# Fitting a nanobody to a helix and loop of a DUF4160 protein

A surface that combines charged helical side chains with a proline-rich loop poses two chemical problems. Charged groups need polar partners when they lose contact with water, while proline rings need close nonpolar packing. The DUF4160 domain-containing protein from Leptolyngbyaceae presents such a surface to a nanobody.

Target sequence: MVPTLLQTGDIRILVYPGDHPPIHVHVVTKDRSLEVKINISGSEPIEMRPAKDERMKTTAKHTRQALKLCSDNLEMLRVGAEKYYAAQ

Starting nanobody: QVQLVESGGGLVQAGGSLRLSCAASGFTVSSYTMAWYRQAPGKEREWVAAIFSSINATKYADSVKGRFTISRDNAKNTVYLQMNSLKPEDTAVYYCYVNMNLEYWGQGTQVTVSA

The two are predicted to dock like this:
């Protein structure tokens, strides 16, 4: 079970185990139809491309919403992600 | 302009110690998660250690836990990797790494551990 760092409306922001820097989160819809990775290690969030073997998709609308939500909560999300990674 | 310069590598016998340094310029090391990676000949670059920016914590790959320590000196804008109880399998080029919206790598420093 991966932790949810933020949930609002149809969107959840999750952190997954096993990865190393750059610090990132996954922003998913409630029905799990859309997912985008967002790099939160810098001064502003940036969309990340899926890994070669990852099967996720997003829309321009979902990505825009994900970036805004991450930007508005950047410090809280980074602290949460870092705590999760450090506890692994 | 961001720059990372590693130093401190060398030849050491198994069981020995080395301290690697990563001198950073163009940014403040305490503001970003910093990491060390290493690459042995014929192998993929692998993560070794990280020191986090937003919490006071570090994390290590299983293969180095208890032997390696990452730290930073904010006055010198430098990150360190203290490597103790070195083994031949630690032989690699060691790279300093930061991601600040772009990835930045140092040129690397060679560590060679003889049996």

All structures and outcomes here come from computation rather than measurement. Residues are numbered sequentially along each chain, not by an antibody scheme.

In the starting model, the binder's CDR2 loop lies against the target helix around E82, and CDR3 reaches target P22, N39 and I46. In the framework, Y37 hydrogen-bonds to the backbone of target P21, and W47 rests on target H20. Each trial mutates the best binder so far, called the parent sequence.

## Trial 1: S to V at position 54, N to L at position 101

Binder S54 touches target R78 and V79, and its backbone hydrogen-bonds to E82. Binder N101 meets target I46. Owing to these mutations, the complex is predicted to weaken. No reliable pose emerges to explain why nonpolar replacements fare poorly beside nonpolar neighbours.

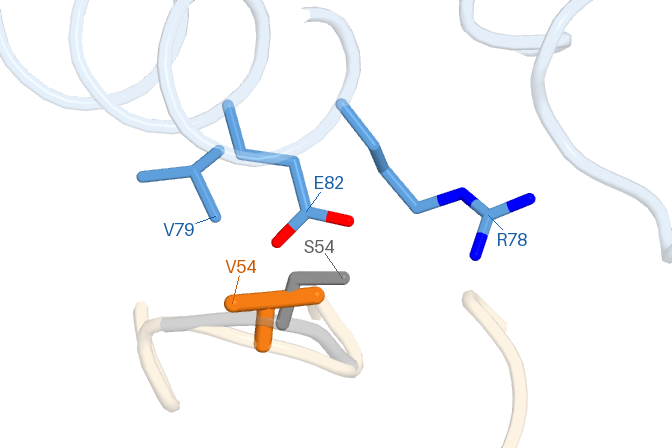
S to V at position 54, with the old side chain gray, the new one orange and target R78, V79 and E82 blue. These views use one predicted model apiece and draw its polar contacts as dashes; the description keeps to bonds found in a majority of the models.

## Trial 2: F to L at position 52, I to T at position 55, Y to S at position 97

Binder F52 nestles among target I23, E82, Y85 and A86. Binder I55 contacts target E82 and K83, while Y97 in CDR3 grazes target P21 and P22. The predicted verdict is a greatly impaired binder. Its placement is uncertain, but shrinking three side chains together may remove too much packing.

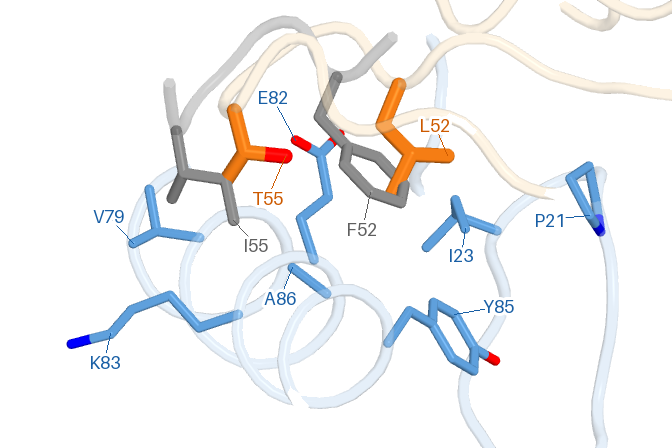
F to L at position 52 and I to T at position 55, near target I23, E82 and K83.

## Trial 3: Y to N at position 32, S to T at position 53, N to Q at position 99

Y32 in CDR1 brushes target S41 and G42. Binder S53 hydrogen-bonds to target E82, and binder N99 to target N39. These mutations make the nanobody bind worse in the prediction. Without a dependable pose, the cause remains open.

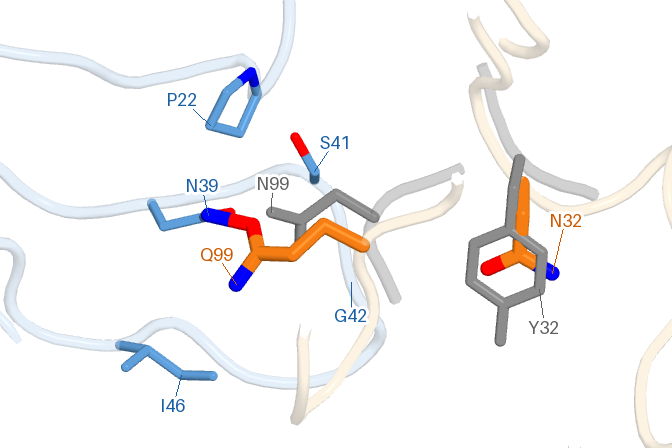
N to Q at position 99 and Y to N at position 32, near target N39, S41 and G42.

## Trial 4: S to R at position 31, N to S at position 99

S31 in CDR1 has no lasting target contact, while binder N99 touches target P22 and hydrogen-bonds to N39. The mutant is expected to bind more tightly than the parent sequence, and both mutations carry forward.

Binder S99 keeps both contacts, and R31 finds no steady partner. Serine may supply the same hydrogen bond with less crowding, although a longer-range effect of the added charge cannot be excluded.

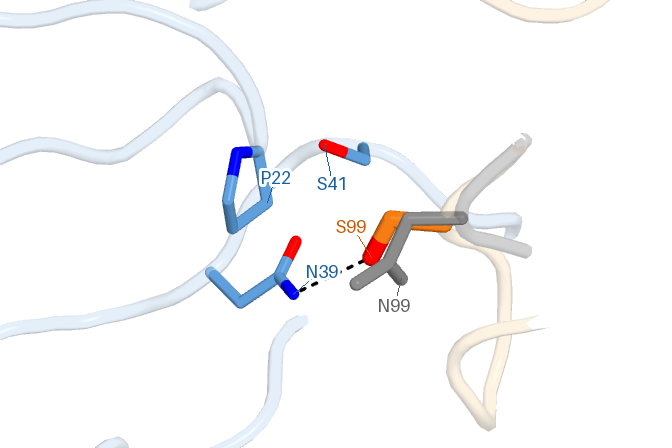
N to S at position 99, near target P22, N39 and S41.

## Trial 5: F to S at position 52, S to R at position 54

Binder F52 spans target I23 and the helix, while binder S54 adjoins target R78 and V79. Relative to the parent sequence, predicted binding is much worse. The pose is unresolved, but serine at position 52 plausibly leaves a nonpolar patch unfilled.

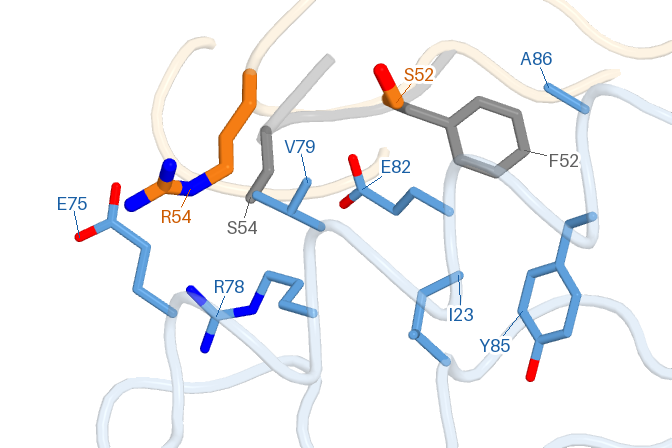
S to R at position 54 and F to S at position 52, overlaid on the parent pose near target E75, E82 and Y85.

## Trial 6: F to L at position 52, S to R at position 54, Y to F at position 97

Binder F52 and S54 both meet target E82, and binder Y97 now rests on target P21. With these mutations, the modelled complex weakens. No trustworthy contacts are available to assign the loss to any one change.

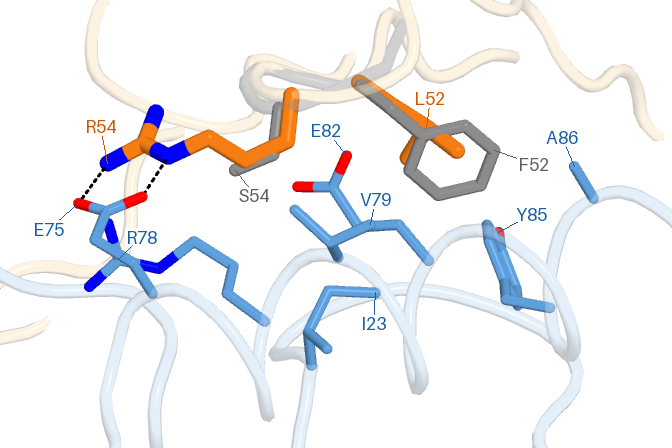
S to R at position 54 and F to L at position 52, near target E75, E82 and Y85.

## Trial 7: A to L at position 50, F to N at position 52

Binder A50 sits against target P21, and binder F52 against target I23 and the helix. The computed verdict is a severely impaired binder, with no settled pose. Leucine may crowd the proline, and asparagine may be too polar for its surroundings.

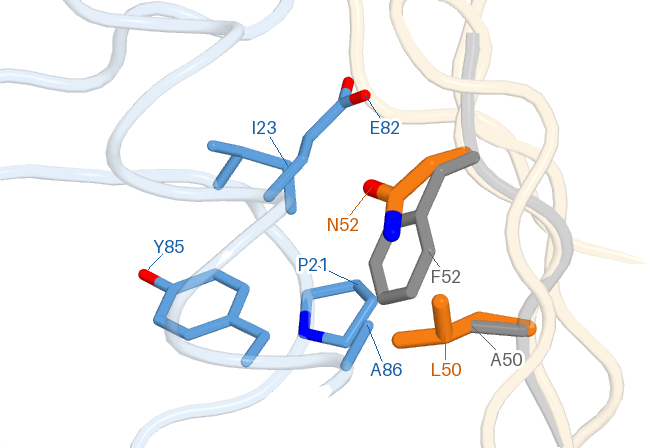
F to N at position 52 and A to L at position 50, overlaid on the parent pose near target P21, I23 and Y85.

## Trial 8: F to L at position 52, S to Q at position 54, Y to P at position 97

Binder F52 and S54 contact the target helix, and binder Y97 contacts target P21. These changes make predicted binding far worse. The new contacts are uncertain, but proline lacks a backbone NH and could disturb the strand leading into CDR3.

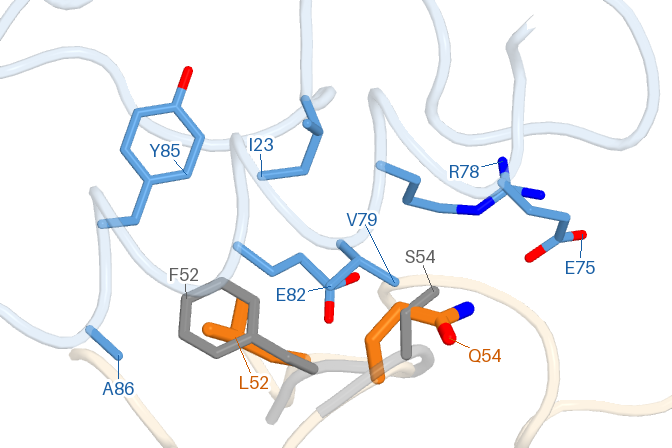
S to Q at position 54 and F to L at position 52, near target R78, E82 and Y85.

## Trial 9: F to N at position 52, S to L at position 54

Binder F52 covers target I23 and Y85, while binder S54 borders target R78 and V79. This mutant is expected to bind far less tightly than the parent sequence. It has no clear pose, though a polar residue at position 52 is again a suspect.

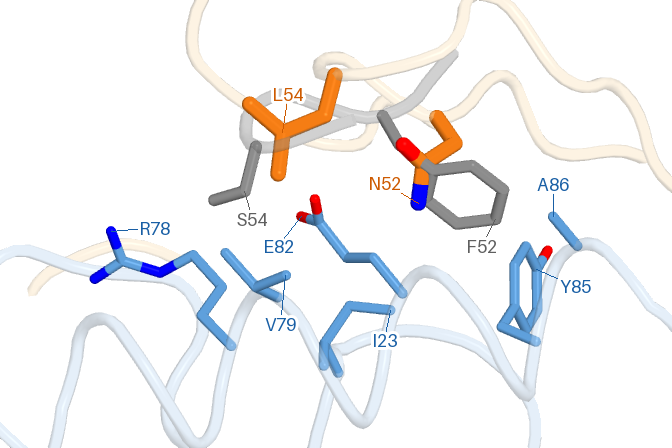
S to L at position 54 and F to N at position 52, near target I23, V79 and E82.

## Trial 10: A to L at position 50, I to F at position 55, S to R at position 99

Binder A50 meets target P21, I55 meets target E82 and K83, and S99 meets target P22 and N39. Relative to the parent sequence, computed binding is far worse. All three side chains grow, so crowding is plausible, but no reliable structure confirms it.

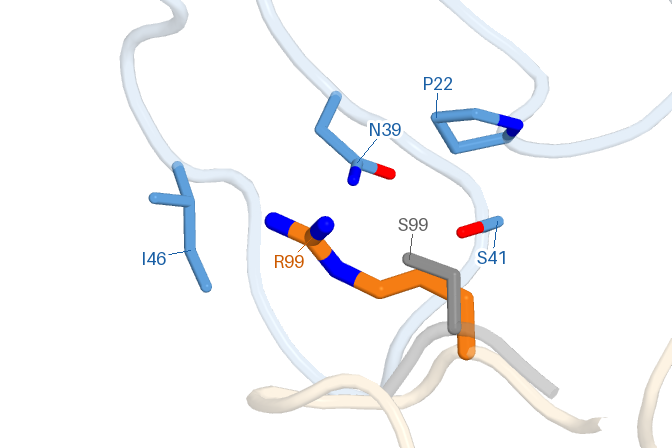
S to R at position 99, near target P22, N39 and I46.

## Trial 11: S to D at position 54, Y to S at position 97, S to A at position 99

Binder S54 lies beside target E82, Y97 touches target P21, and S99 hydrogen-bonds to target N39. Owing to these mutations, the predicted complex weakens sharply and its geometry becomes uncertain. Aspartate may repel the helix's glutamates, while the other changes remove a packing ring and a hydrogen-bonding hydroxyl.

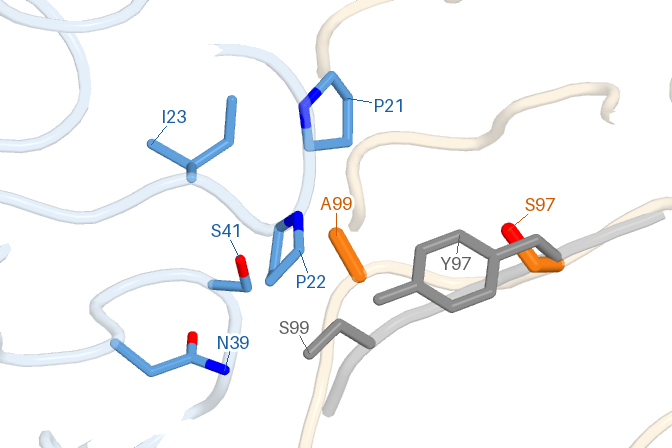
S to A at position 99 and Y to S at position 97, overlaid on the parent pose near target P21, P22 and N39.

## Trial 12: S to R at position 54, Y to F at position 97, E to D at position 103

Binder S54 contacts target R78, V79 and E82, and binder Y97 contacts target P21. E103 in CDR3 has no steady partner. The predicted verdict is an improved binder, which becomes the parent sequence.

Binder R54 keeps the backbone hydrogen bond to target E82, packs along the helix and forms a salt bridge with target E75. These gains may outweigh its proximity to the like-charged target R78. Binder F97 touches both target P21 and P22, while D103 only grazes target N39.

Trial 6 also contains R54 and F97, so the different outcomes trace to position 52, position 103 or both.

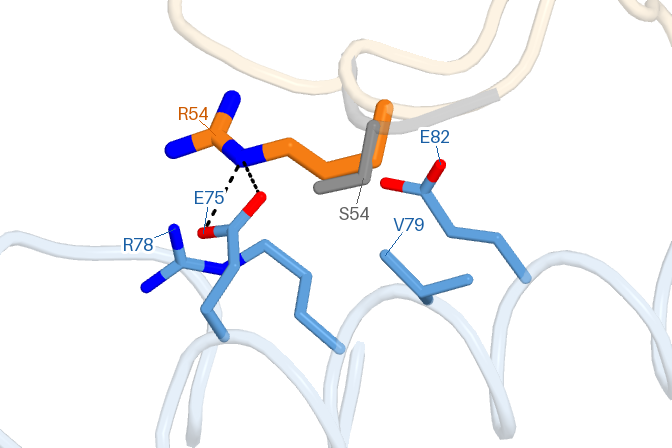
S to R at position 54, near target E75, R78, V79 and E82.

## Trial 13: I to Y at position 55, F to E at position 97

Binder I55 lies against target E82 and K83, and binder F97 against the two target prolines. The mutations make the nanobody bind much worse in the model. Although the pose is undetermined, a carboxylate seems a poor partner for proline rings, and tyrosine may crowd the helix.

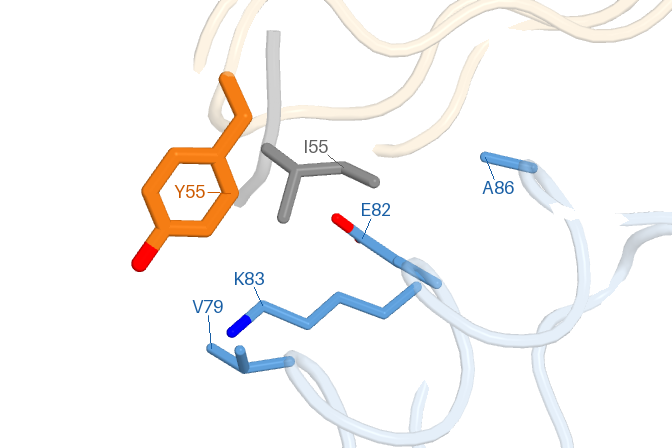
I to Y at position 55, overlaid on the parent pose near target E82 and K83.

## Trial 14: T to M at position 33, F to A at position 52, R to Y at position 54

T33 in CDR1 touches target P21 and I23 and hydrogen-bonds to E82. Binder F52 and R54 line the target helix. The mutant is expected to bind far more weakly than the parent sequence. No convincing pose results, but losing a hydrogen bond, ring packing and a salt bridge together could explain the decline.

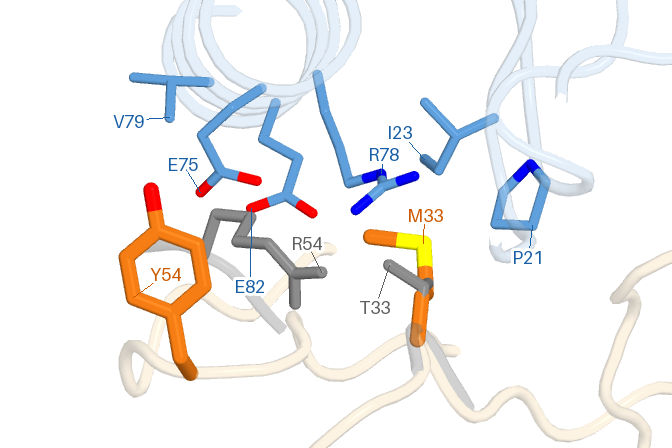
R to Y at position 54 and T to M at position 33, overlaid on the parent pose near target P21, E75 and E82.

## Trial 15: F to L at position 52, K to I at position 59

Binder F52 contacts target I23, E82, Y85 and A86, while K59 in CDR2 touches target Y85 and Q88. Relative to the parent sequence, this variant is predicted to bind better, and both mutations are kept.

Binder L52 retains only the contact with target E82. Binder I59 bridges target P21 and Y85, while binder F97 loses its contact with P21. Isoleucine's branched hydrocarbon may suit those two rings well enough to offset the reduced packing. Neither mutation is tested alone, but leucine's presence in earlier losing variants evidently does not rule it out at position 52.

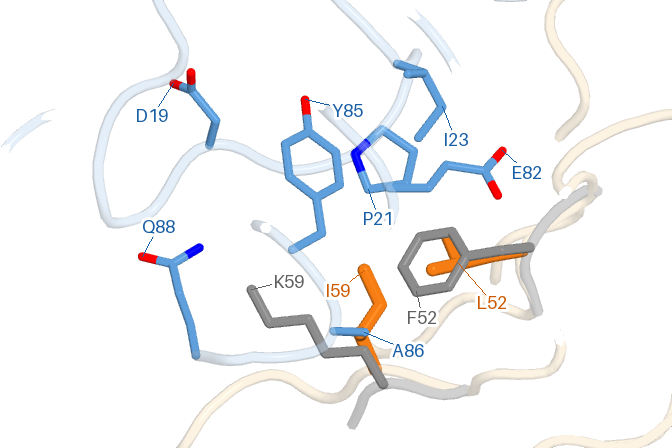
F to L at position 52 and K to I at position 59, near target P21, E82 and Y85.

## Trial 16: T to F at position 33, L to N at position 52, R to N at position 54

Binder T33, L52 and R54 all contact target E82, and R54 also pairs with target E75. With these mutations, the computed complex weakens greatly. Its arrangement is unclear, though losing the threonine hydroxyl, the leucine packing and the arginine charge could each contribute.

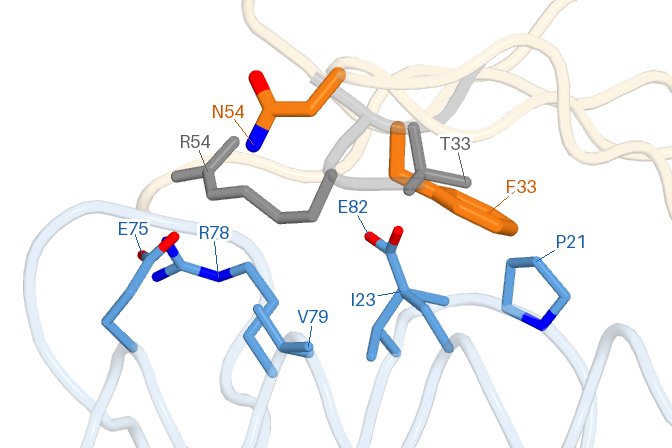
R to N at position 54 and T to F at position 33, overlaid on the parent pose near target I23, E75 and E82.

## Trial 17: R to N at position 54, M to A at position 100

Binder R54 runs along the target helix, while M100 in CDR3 skims target G42 and I46. The predicted verdict is a greatly impaired binder.

The nanobody adopts a different pose. Its N54 hydrogen-bonds to the backbone of target V2 and T4 and touches P3 and T4, while its A100 brushes target Q7, T8 and G9. Losing the salt bridge may loosen the original pose, although the methionine could also matter.

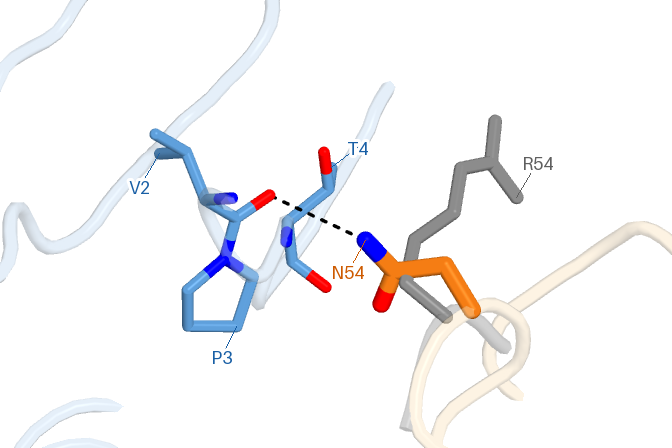
R to N at position 54, with the old binder overlaid on the new pose near target V2, P3 and T4.

## The resulting design

The best design comes from trial 15: QVQLVESGGGLVQAGGSLRLSCAASGFTVSRYTMAWYRQAPGKEREWVAAILSRINATIYADSVKGRFTISRDNAKNTVYLQMNSLKPEDTAVYYCFVSMNLDYWGQGTQVTVSA

It differs from the start by carrying R31, L52, R54, I59, F97, S99 and D103. Its predicted binding is far better, and its interface is modelled with moderate confidence.

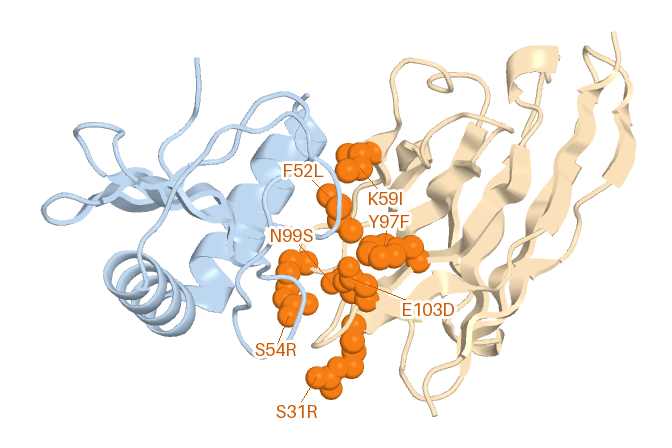
The final complex, with the target pale blue, the binder pale orange and side chains that differ from the start as orange spheres.

## What this target wants from a binder

The predictions favor surrounding target E82 with hydrogen bonds, supplied by binder T33 and S53 and the backbone of positions 53 to 55. They also favor a long, positive side chain at binder position 54 that reaches target E75. Framework E44 adds a salt bridge to target K52.

Around target H20, P21 and P22, the favored binder surface is largely nonpolar: W47, a small A50, a branched I59 and an aromatic F97, with Y37 hydrogen-bonding to the target backbone. Binder position 52 suits phenylalanine or, in some combinations, leucine. Position 99 suits a small polar partner for target N39.

The predictions disfavor tiny or polar residues at binder position 52, added bulk at 33, 50, 55 and 99, and loss of the ring at 97. Because every trial combines mutations, these preferences are inferences from patterns across variants.